# Designing an antibody against a bacterial nucleoside phosphorylase

The surface our antibody covers is a short loop and its neighboring strands on the pyrimidine/purine nucleoside phosphorylase of Laribacter hongkongensis. Every structure and binding effect here is computed, with nothing measured in the laboratory.

Our target: MTHFENASIQKTANVYFDGKCISHNLTLPDGSRKSVGVILPATLEFNTGAPEIMEVLAGQCRVTLADAPASQTYEAGQSFNVPGNSHFTIEVTDTLHYVCHFG

Our starting Fv: VH: QVQLVESGGGVVRPGRSLRLSCAASGFTFSKYGMNWVRQAPGKGLEWVAYISSDGAVKYYRDSVKGRFTISRDDSKNTLYLQMNSLRTEDTAVYYCARLKKKKVSRRQSTYVMDVWGLGTTVTVSS VL: DIVMTQSPLSLSVTPGEPASISCRSSQSVVKSNGLQQLDWYLQKPGHSPQLLIYLASYRFSGVPDRFSGSGSGTEYTLKISRVEAEDVGVYYCMQTFEIPLTFGQGTKLEIK

Backbone model:
Amino acid sequence: MTHFENASIQKTANVYFDGKCISHNLTLPDGSRKSVGVILPATLEFNTGAPEIMEVLAGQCRVTLADAPASQTYEAGQSFNVPGNSHFTIEVTDTLHYVCHFG
Amino acid sequence: QVQLVESGGGVVRPGRSLRLSCAASGFTFSKYGMNWVRQAPGKGLEWVAYISSDGAVKYYRDSVKGRFTISRDDSKNTLYLQMNSLRTEDTAVYYCARLKKKKVSRRQSTYVMDVWGLGTTVTVSS
Amino acid sequence: DIVMTQSPLSLSVTPGEPASISCRSSQSVVKSNGLQQLDWYLQKPGHSPQLLIYLASYRFSGVPDRFSGSGSGTEYTLKISRVEAEDVGVYYCMQTFEIPLTFGQGTKLEIK
Repeated sequence: MTHFENASIQKTANVYFDGKCISHNLTLPDGSRKSVGVILPATLEFNTGAPEIMEVLAGQCRVTLADAPASQTYEAGQSFNVPGNSHFTIEVTDTLHYVCHFG
Repeated sequence: QVQLVESGGGVVRPGRSLRLSCAASGFTFSKYGMNWVRQAPGKGLEWVAYISSDGAVKYYRDSVKGRFTISRDDSKNTLYLQMNSLRTEDTAVYYCARLKKKKVSRRQSTYVMDVWGLGTTVTVSS
Repeated sequence: DIVMTQSPLSLSVTPGEPASISCRSSQSVVKSNGLQQLDWYLQKPGHSPQLLIYLASYRFSGVPDRFSGSGSGTEYTLKISRVEAEDVGVYYCMQTFEIPLTFGQGTKLEIK
């Protein structure tokens, strides 16, 4: 599925890390919340409140989750879970296109 | 006297299932990520799977994905490995290992397998 | 997967003499923050593995100071300055840079 249908889109983008990560929030007709975004080449550290699922649409990243024994590489078509109340490091070498699924 | 003890190994035919258990004692089990590592007869060590302390993150080696499931029950201080569709190449001694955080600096840490169980033997043969 | 290649695969050492075991990775196992994601384990005969060295050069608690580790990039070395009878077993390097975690094929240390 390459499109979200009938989504409500927040016009103002979220801008993180001096523009290295940019996303827009979406609300789907069923009330579920997503964000779609890009991460430019960089190494960034994110903190999480609620658990998230990160879906990779394009590009490649290396993710190190808190208390994980090593990093995992993800590319288009793959997803990874991020625990709530945690943090992770993401290394991006090719601009990453992603969807974040909240909850 | 931190201790890990595996059980549930045995001799089974290909295509069958086994569930391994790893009983933990002497530490707060819920605070630690856990691993399964195996060793085929006369061979070296091979990492199998990992589960985070809260159970939210699981990693597997490719050769067991879809067949093996790592899980934990913190109320019983027990780690599990459900092994389905077993193959002869899964024959090994299976160890559980605790993952411990080692701080290196104020903002840098690594993780090591500091405590290993005694192992349980799984034999898959026709 | 990152392939870890150990050499030699076995060695026989006179007690009191040094030993050196090398481990080569198929790609760098050094993180962007400089941490060398390489651990060493010893499996004594009939026992489960035990941690010796982590991050290439840090001795784990209780490991004698005759064990030392070094290396960078793709090449790492474990040295035992004076081999003792209790050091007999199989030594494994393992990378923690990327999933899956991978071990070298092991180096068997014996006493002459």

Numbering is sequential along each chain. Antibody residues carry VH or VL, and unlabeled residues belong to the target. At the outset, VH mainly meets Asp67 through Pro69, while VL lies along Ala70 through Thr73 and reaches Arg62. We compare each candidate with the parent sequence, the best design so far.

1. We begin with VH Y111V and VL L101M. The tyrosine lies against Asp67 and hydrogen bonds to its backbone, while the leucine touches Pro69. Predicted binding is about the same, so the parent sequence stays. Both replacements contact the loop and new salt bridges appear, perhaps offsetting lost contacts at VH Tyr50 and VL Glu98.

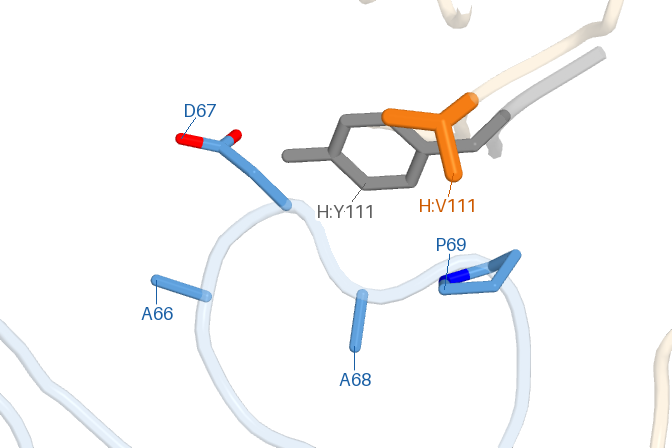
VH Y111V is shown beside Ala66 through Pro69, with the old side chain gray, the new one orange and the target's residues blue. Throughout, dashed lines are the polar contacts of just the one model drawn; the text counts only contacts that most of the models share.

2. Next come VL S32K, F97D and E98L. The serine grazes Glu91, the phenylalanine rests on Arg62, and the glutamate pairs with Arg62 and hydrogen bonds to Thr73. The predicted effect is positive, and we keep all three. VL Asp97 takes over the salt bridge, VL Leu98 contacts Arg62 and Ser71, and VL Lys32 brushes Thr43 and Glu91. Better charge matching may contribute.

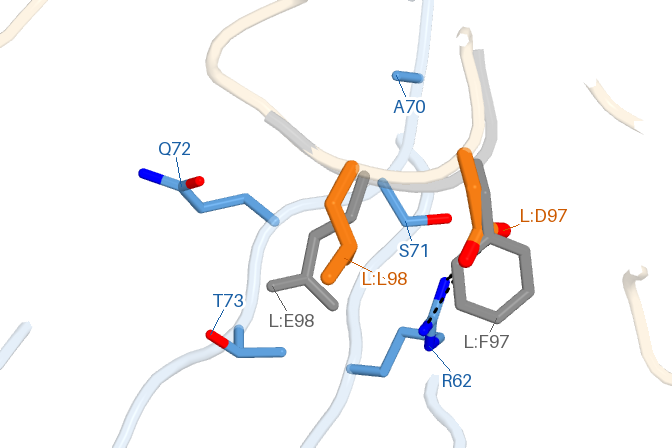
VL E98L and F97D appear with Arg62, Ser71 and Thr73.

3. Now consider VH Y111Q with VL D97M and L98S. The tyrosine contacts Asp67, and both VL residues meet Arg62 and Ser71. This candidate is predicted to bind more weakly, so we drop it. VL Ser98 hydrogen bonds to Arg62, but that may not repay the lost salt bridge and leucine packing together.

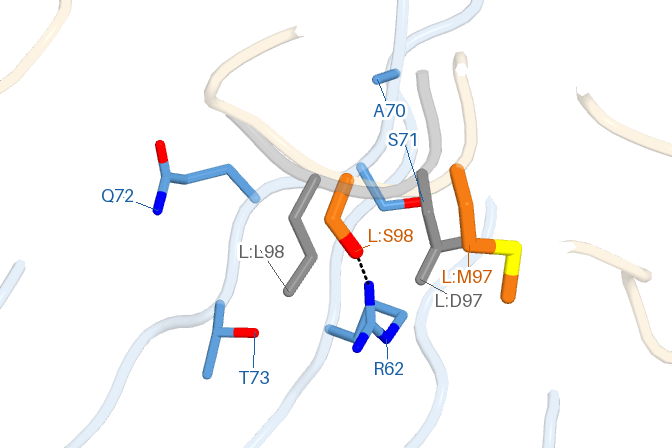
VL L98S and D97M are drawn near Arg62 and Ser71.

4. Here the changes are VH Y50R with VL D97E and I99D. The tyrosine holds the Asp67 backbone, Ala68 and Pro69, the aspartate pairs with Arg62, and the isoleucine lies against Ala70 and Gln72. The set is expected to hurt greatly and is discarded. No reliable binding pose emerges, possibly because charges replace two packing side chains.

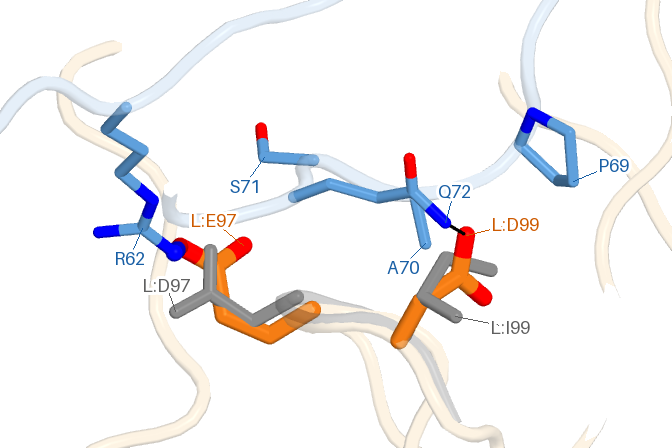
VL I99D and D97E are shown with Arg62, Ala70 and Gln72.

5. Take VH Y50S with VL K31L and L98R. The tyrosine holds the loop, the lysine skims Thr64 and Ser71, and the leucine contacts Arg62 and Ser71. The predicted effect is strongly negative, and we keep none. The antibody cannot be placed with confidence. Losing the aromatic ring and putting a positive charge beside Arg62 are both plausible causes.

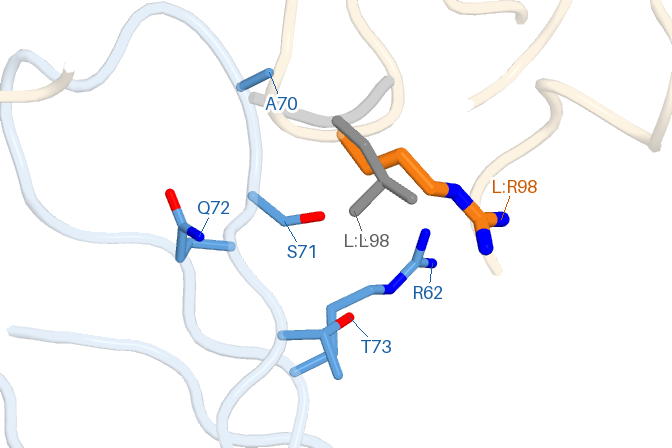
VL L98R appears beside Arg62 and Ser71.

6. We turn to VH Y111T with VL D97F and L98E, replacing one contact with Asp67 and two with Arg62. The prediction hardly moves, and the parent sequence stands. VH Thr111 hydrogen bonds to the Ala68 backbone, while VL Glu98 supplies the Arg62 salt bridge, apparently an even trade.

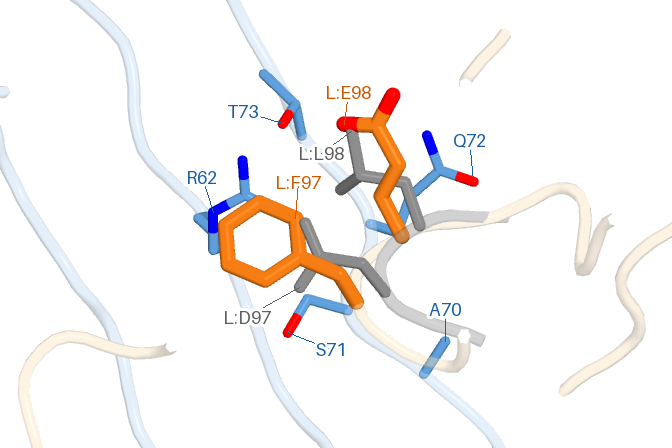
VL D97F and L98E are drawn with Arg62 and Ser71.

7. What about VL D97F and L98E alone, replacing the aspartate and leucine beside Arg62? The predicted effect is neutral, so neither is kept. The phenylalanine rests on Arg62, the glutamate pairs with it, and VL Lys32 pairs with Glu91. Since this candidate differs from the start only by VL S32K, that lysine probably explains much of the second candidate's gain.

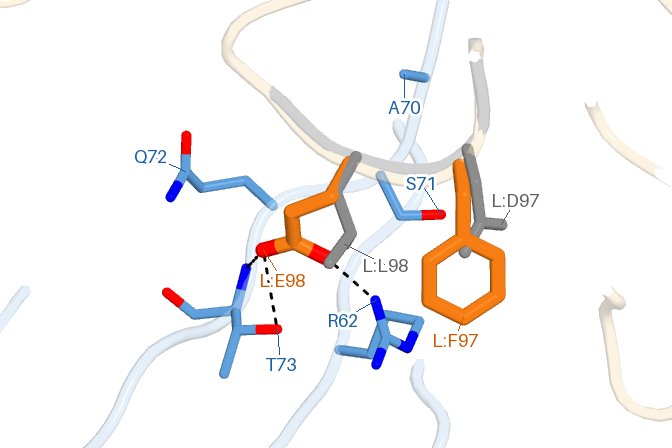
VL L98E and D97F appear with Arg62, Gln72 and Thr73.

8. This candidate combines VH Y59L and Y111F with VL K31T. The tyrosines touch Pro69 and Asp67, respectively, and the lysine grazes Thr64 and Ser71. Expected binding stays level, and we retain the parent sequence. VH Leu59 makes only glancing contact, but VH Phe111 reaches Pro69, which may compensate.

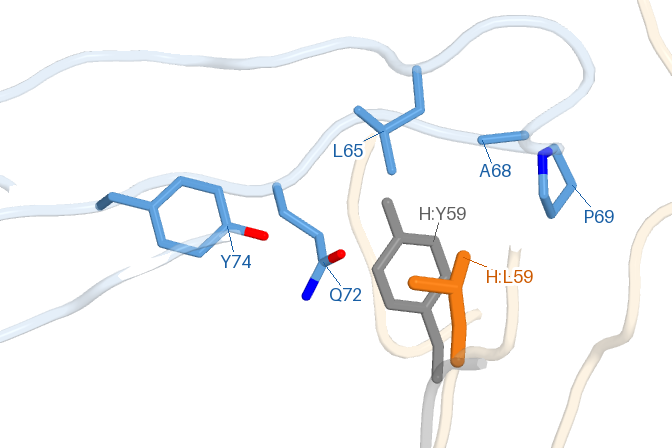
VH Y59L is shown near Ala68, Pro69 and Gln72.

9. Now we try VL I99T and L101W. The isoleucine sits against Ala70 and Gln72, while the leucine just reaches Pro69 and Ala70. The pair is predicted to destabilize the complex severely and is dropped. VL Thr99 adds hydrogen bonds and VL Trp101 meets the loop, but VH Tyr50 loses its backbone bond to Asp67. Lost nonpolar packing or crowding by tryptophan could be responsible.

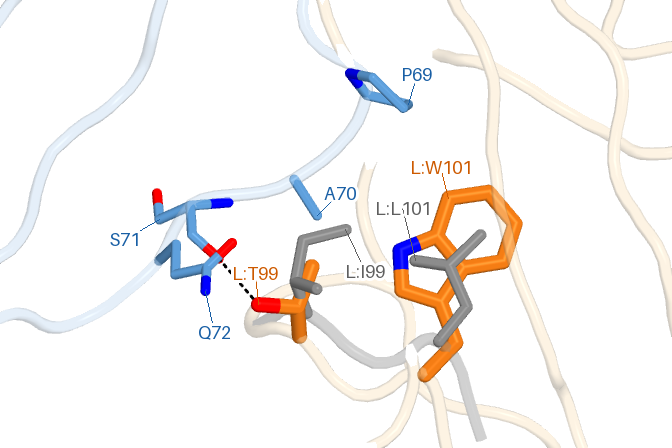
VL I99T and L101W appear along Pro69 through Gln72.

10. Next are VH A56I and L99W with VL I99L. The alanine touches Pro83, the leucine Pro69, and the isoleucine Ala70 and Gln72. These changes are expected to hurt, so we leave them behind. The replacements keep those partners, but VH Tyr111 loses Asp67 and VL Leu98 loses Arg62. Perhaps the altered shapes disturb the fit nearby.

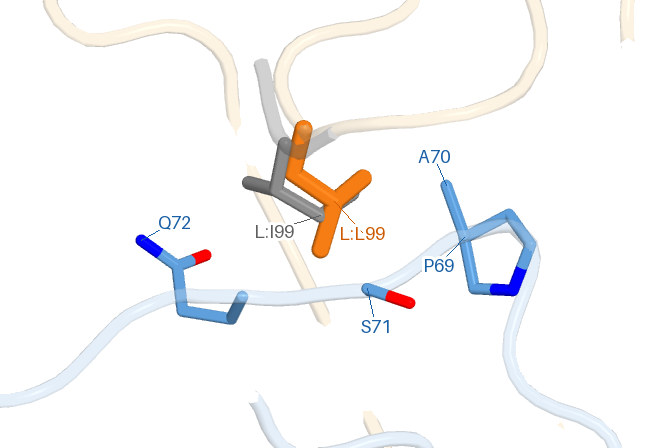
VL I99L is drawn with Pro69 through Gln72.

11. Consider VH Y111M and VL K31A, where the tyrosine lies on Asp67 and the lysine brushes Thr64 and Ser71. The candidate is predicted to bind more tightly and becomes the parent sequence. VH Met111 still contacts Asp67, while VL Ala31 has no stable partner. VH Lys101 gains a salt bridge to Asp67, and VL Leu101 settles against Pro69. Flexible methionine may accommodate these neighbors, although we cannot separate the two changes.

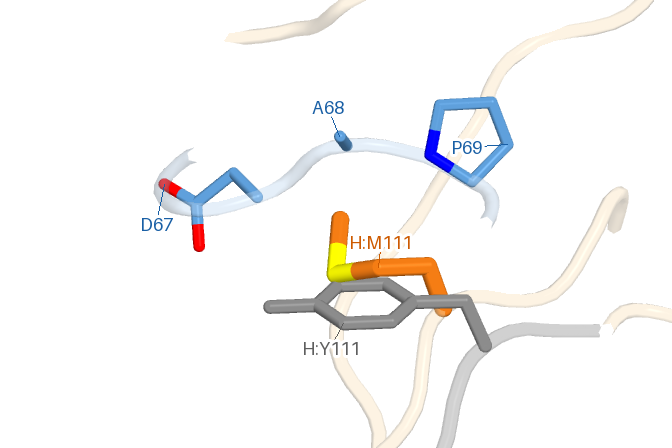
VH Y111M appears beside Asp67, Ala68 and Pro69.

12. We move to VH A56L and K101R with VL L98E. The alanine's backbone bonds to Asn81, the lysine pairs with Asp67, and the leucine touches Ser71. Predicted binding is essentially unchanged, and nothing carries forward. VH Arg101 adds a hydrogen bond to the Ala66 backbone and VH Leu56 rests on Asn81, but the faint contact of VL Glu98 may cancel any benefit.

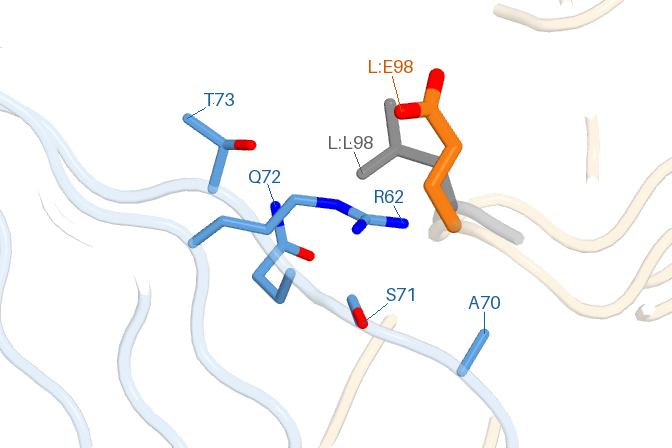
VL L98E is shown with Arg62, Ala70 and Ser71.

13. Here we have VH S53K and K101R with VL Q36N. Of the old residues, only the lysine has a steady partner, Asp67. The set is expected to help slightly, and we adopt it. VH Lys53 and VH Arg101 both pair with Asp67, and the arginine also bonds to the Ala66 backbone. Added positive charge near the aspartate is a plausible reason, since VL Asn36 makes no lasting contact.

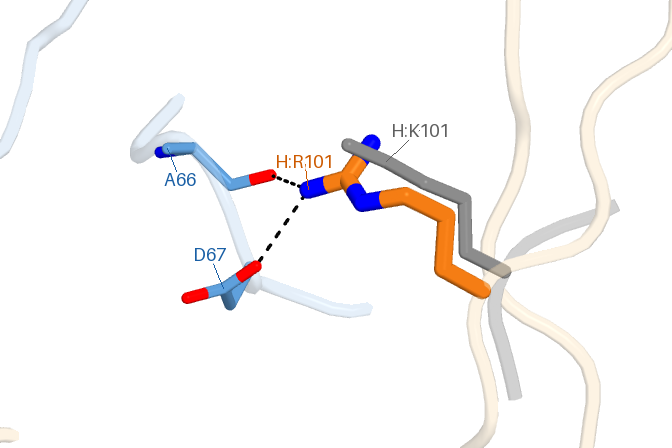
VH K101R is drawn beside Ala66 and Asp67.

14. Now take VH A56L and K103I with VL L98E. The alanine bonds to Asn81, the lysine has no regular partner, and the leucine contacts Ser71. The predicted effect is slightly negative, so the parent sequence stays. VH Leu56 reaches Pro51, VH Ile103 adds no contact, and VL Glu98 only skims the target. Lost packing against Ser71 may be the cost.

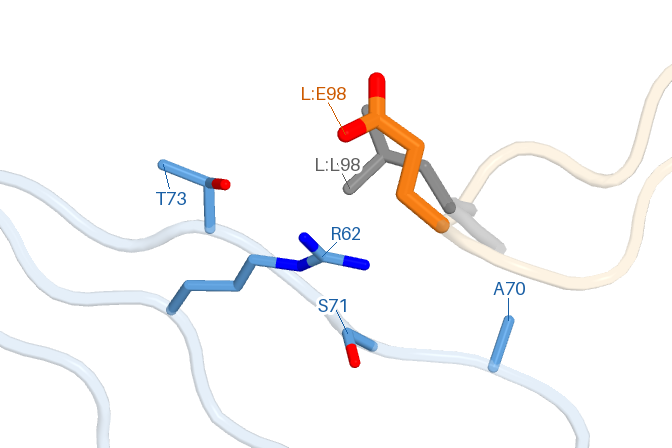
VL L98E appears near Arg62, Ser71 and Thr73.

15. With VH K53S and VL D97G, we replace residues paired with Asp67 and Arg62, respectively. The complex is predicted to be about equally stable, and we keep the parent sequence. Both salt bridges vanish, but VL Gly97 preserves the backbone bonds and VL Leu98 regains Arg62. That suggests these two bridges are dispensable here.

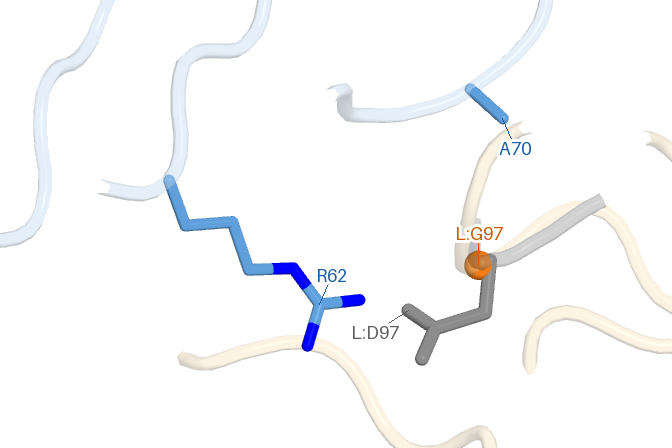
VL D97G is shown with Arg62 and Ala70.

Our best design is therefore candidate 13, predicted to bind much more tightly than the start. It carries VH S53K, K101R and Y111M, with VL K31A, S32K, Q36N, F97D and E98L.

Its sequence: VH: QVQLVESGGGVVRPGRSLRLSCAASGFTFSKYGMNWVRQAPGKGLEWVAYISKDGAVKYYRDSVKGRFTISRDDSKNTLYLQMNSLRTEDTAVYYCARLKRKKVSRRQSTMVMDVWGLGTTVTVSS VL: DIVMTQSPLSLSVTPGEPASISCRSSQSVVAKNGLNQLDWYLQKPGHSPQLLIYLASYRFSGVPDRFSGSGSGTEYTLKISRVEAEDVGVYYCMQTDLIPLTFGQGTKLEIK

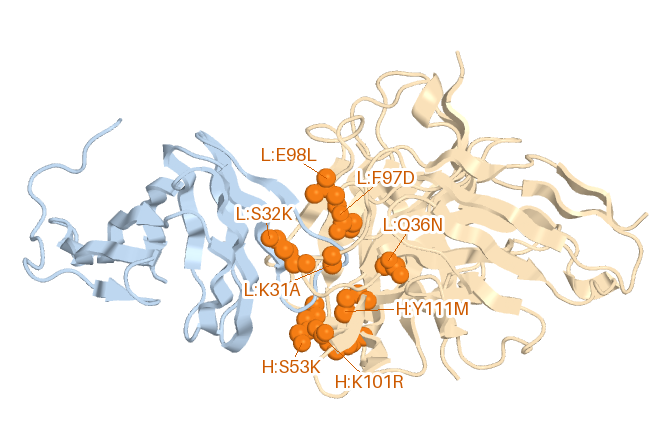
The whole final complex shows the target in pale blue and the antibody in pale orange, with side chains that differ from the start as orange spheres.

So what does this target want? The predictions favor uncharged packing around its loop: aromatic VH Tyr50 bonding to the Asp67 backbone, VH Leu99 and VL Leu101 against Pro69, and VL Ile99 against Ala70 and Gln72. Backbone bonds from VL positions 97 and 99 hold Ser71, and the side chain at VL 97 can vary.

Around that core, they favor positive side chains near Asp67 and Glu91, notably at VH 101 and VL 32, and methionine at VH 111 together with alanine at VL 31. They disfavor replacing VH Tyr50, making VL 99 polar, or putting tryptophan against Pro69, though each warning comes from combined changes. An extra salt bridge or hydrogen bond is no guarantee of tighter predicted binding.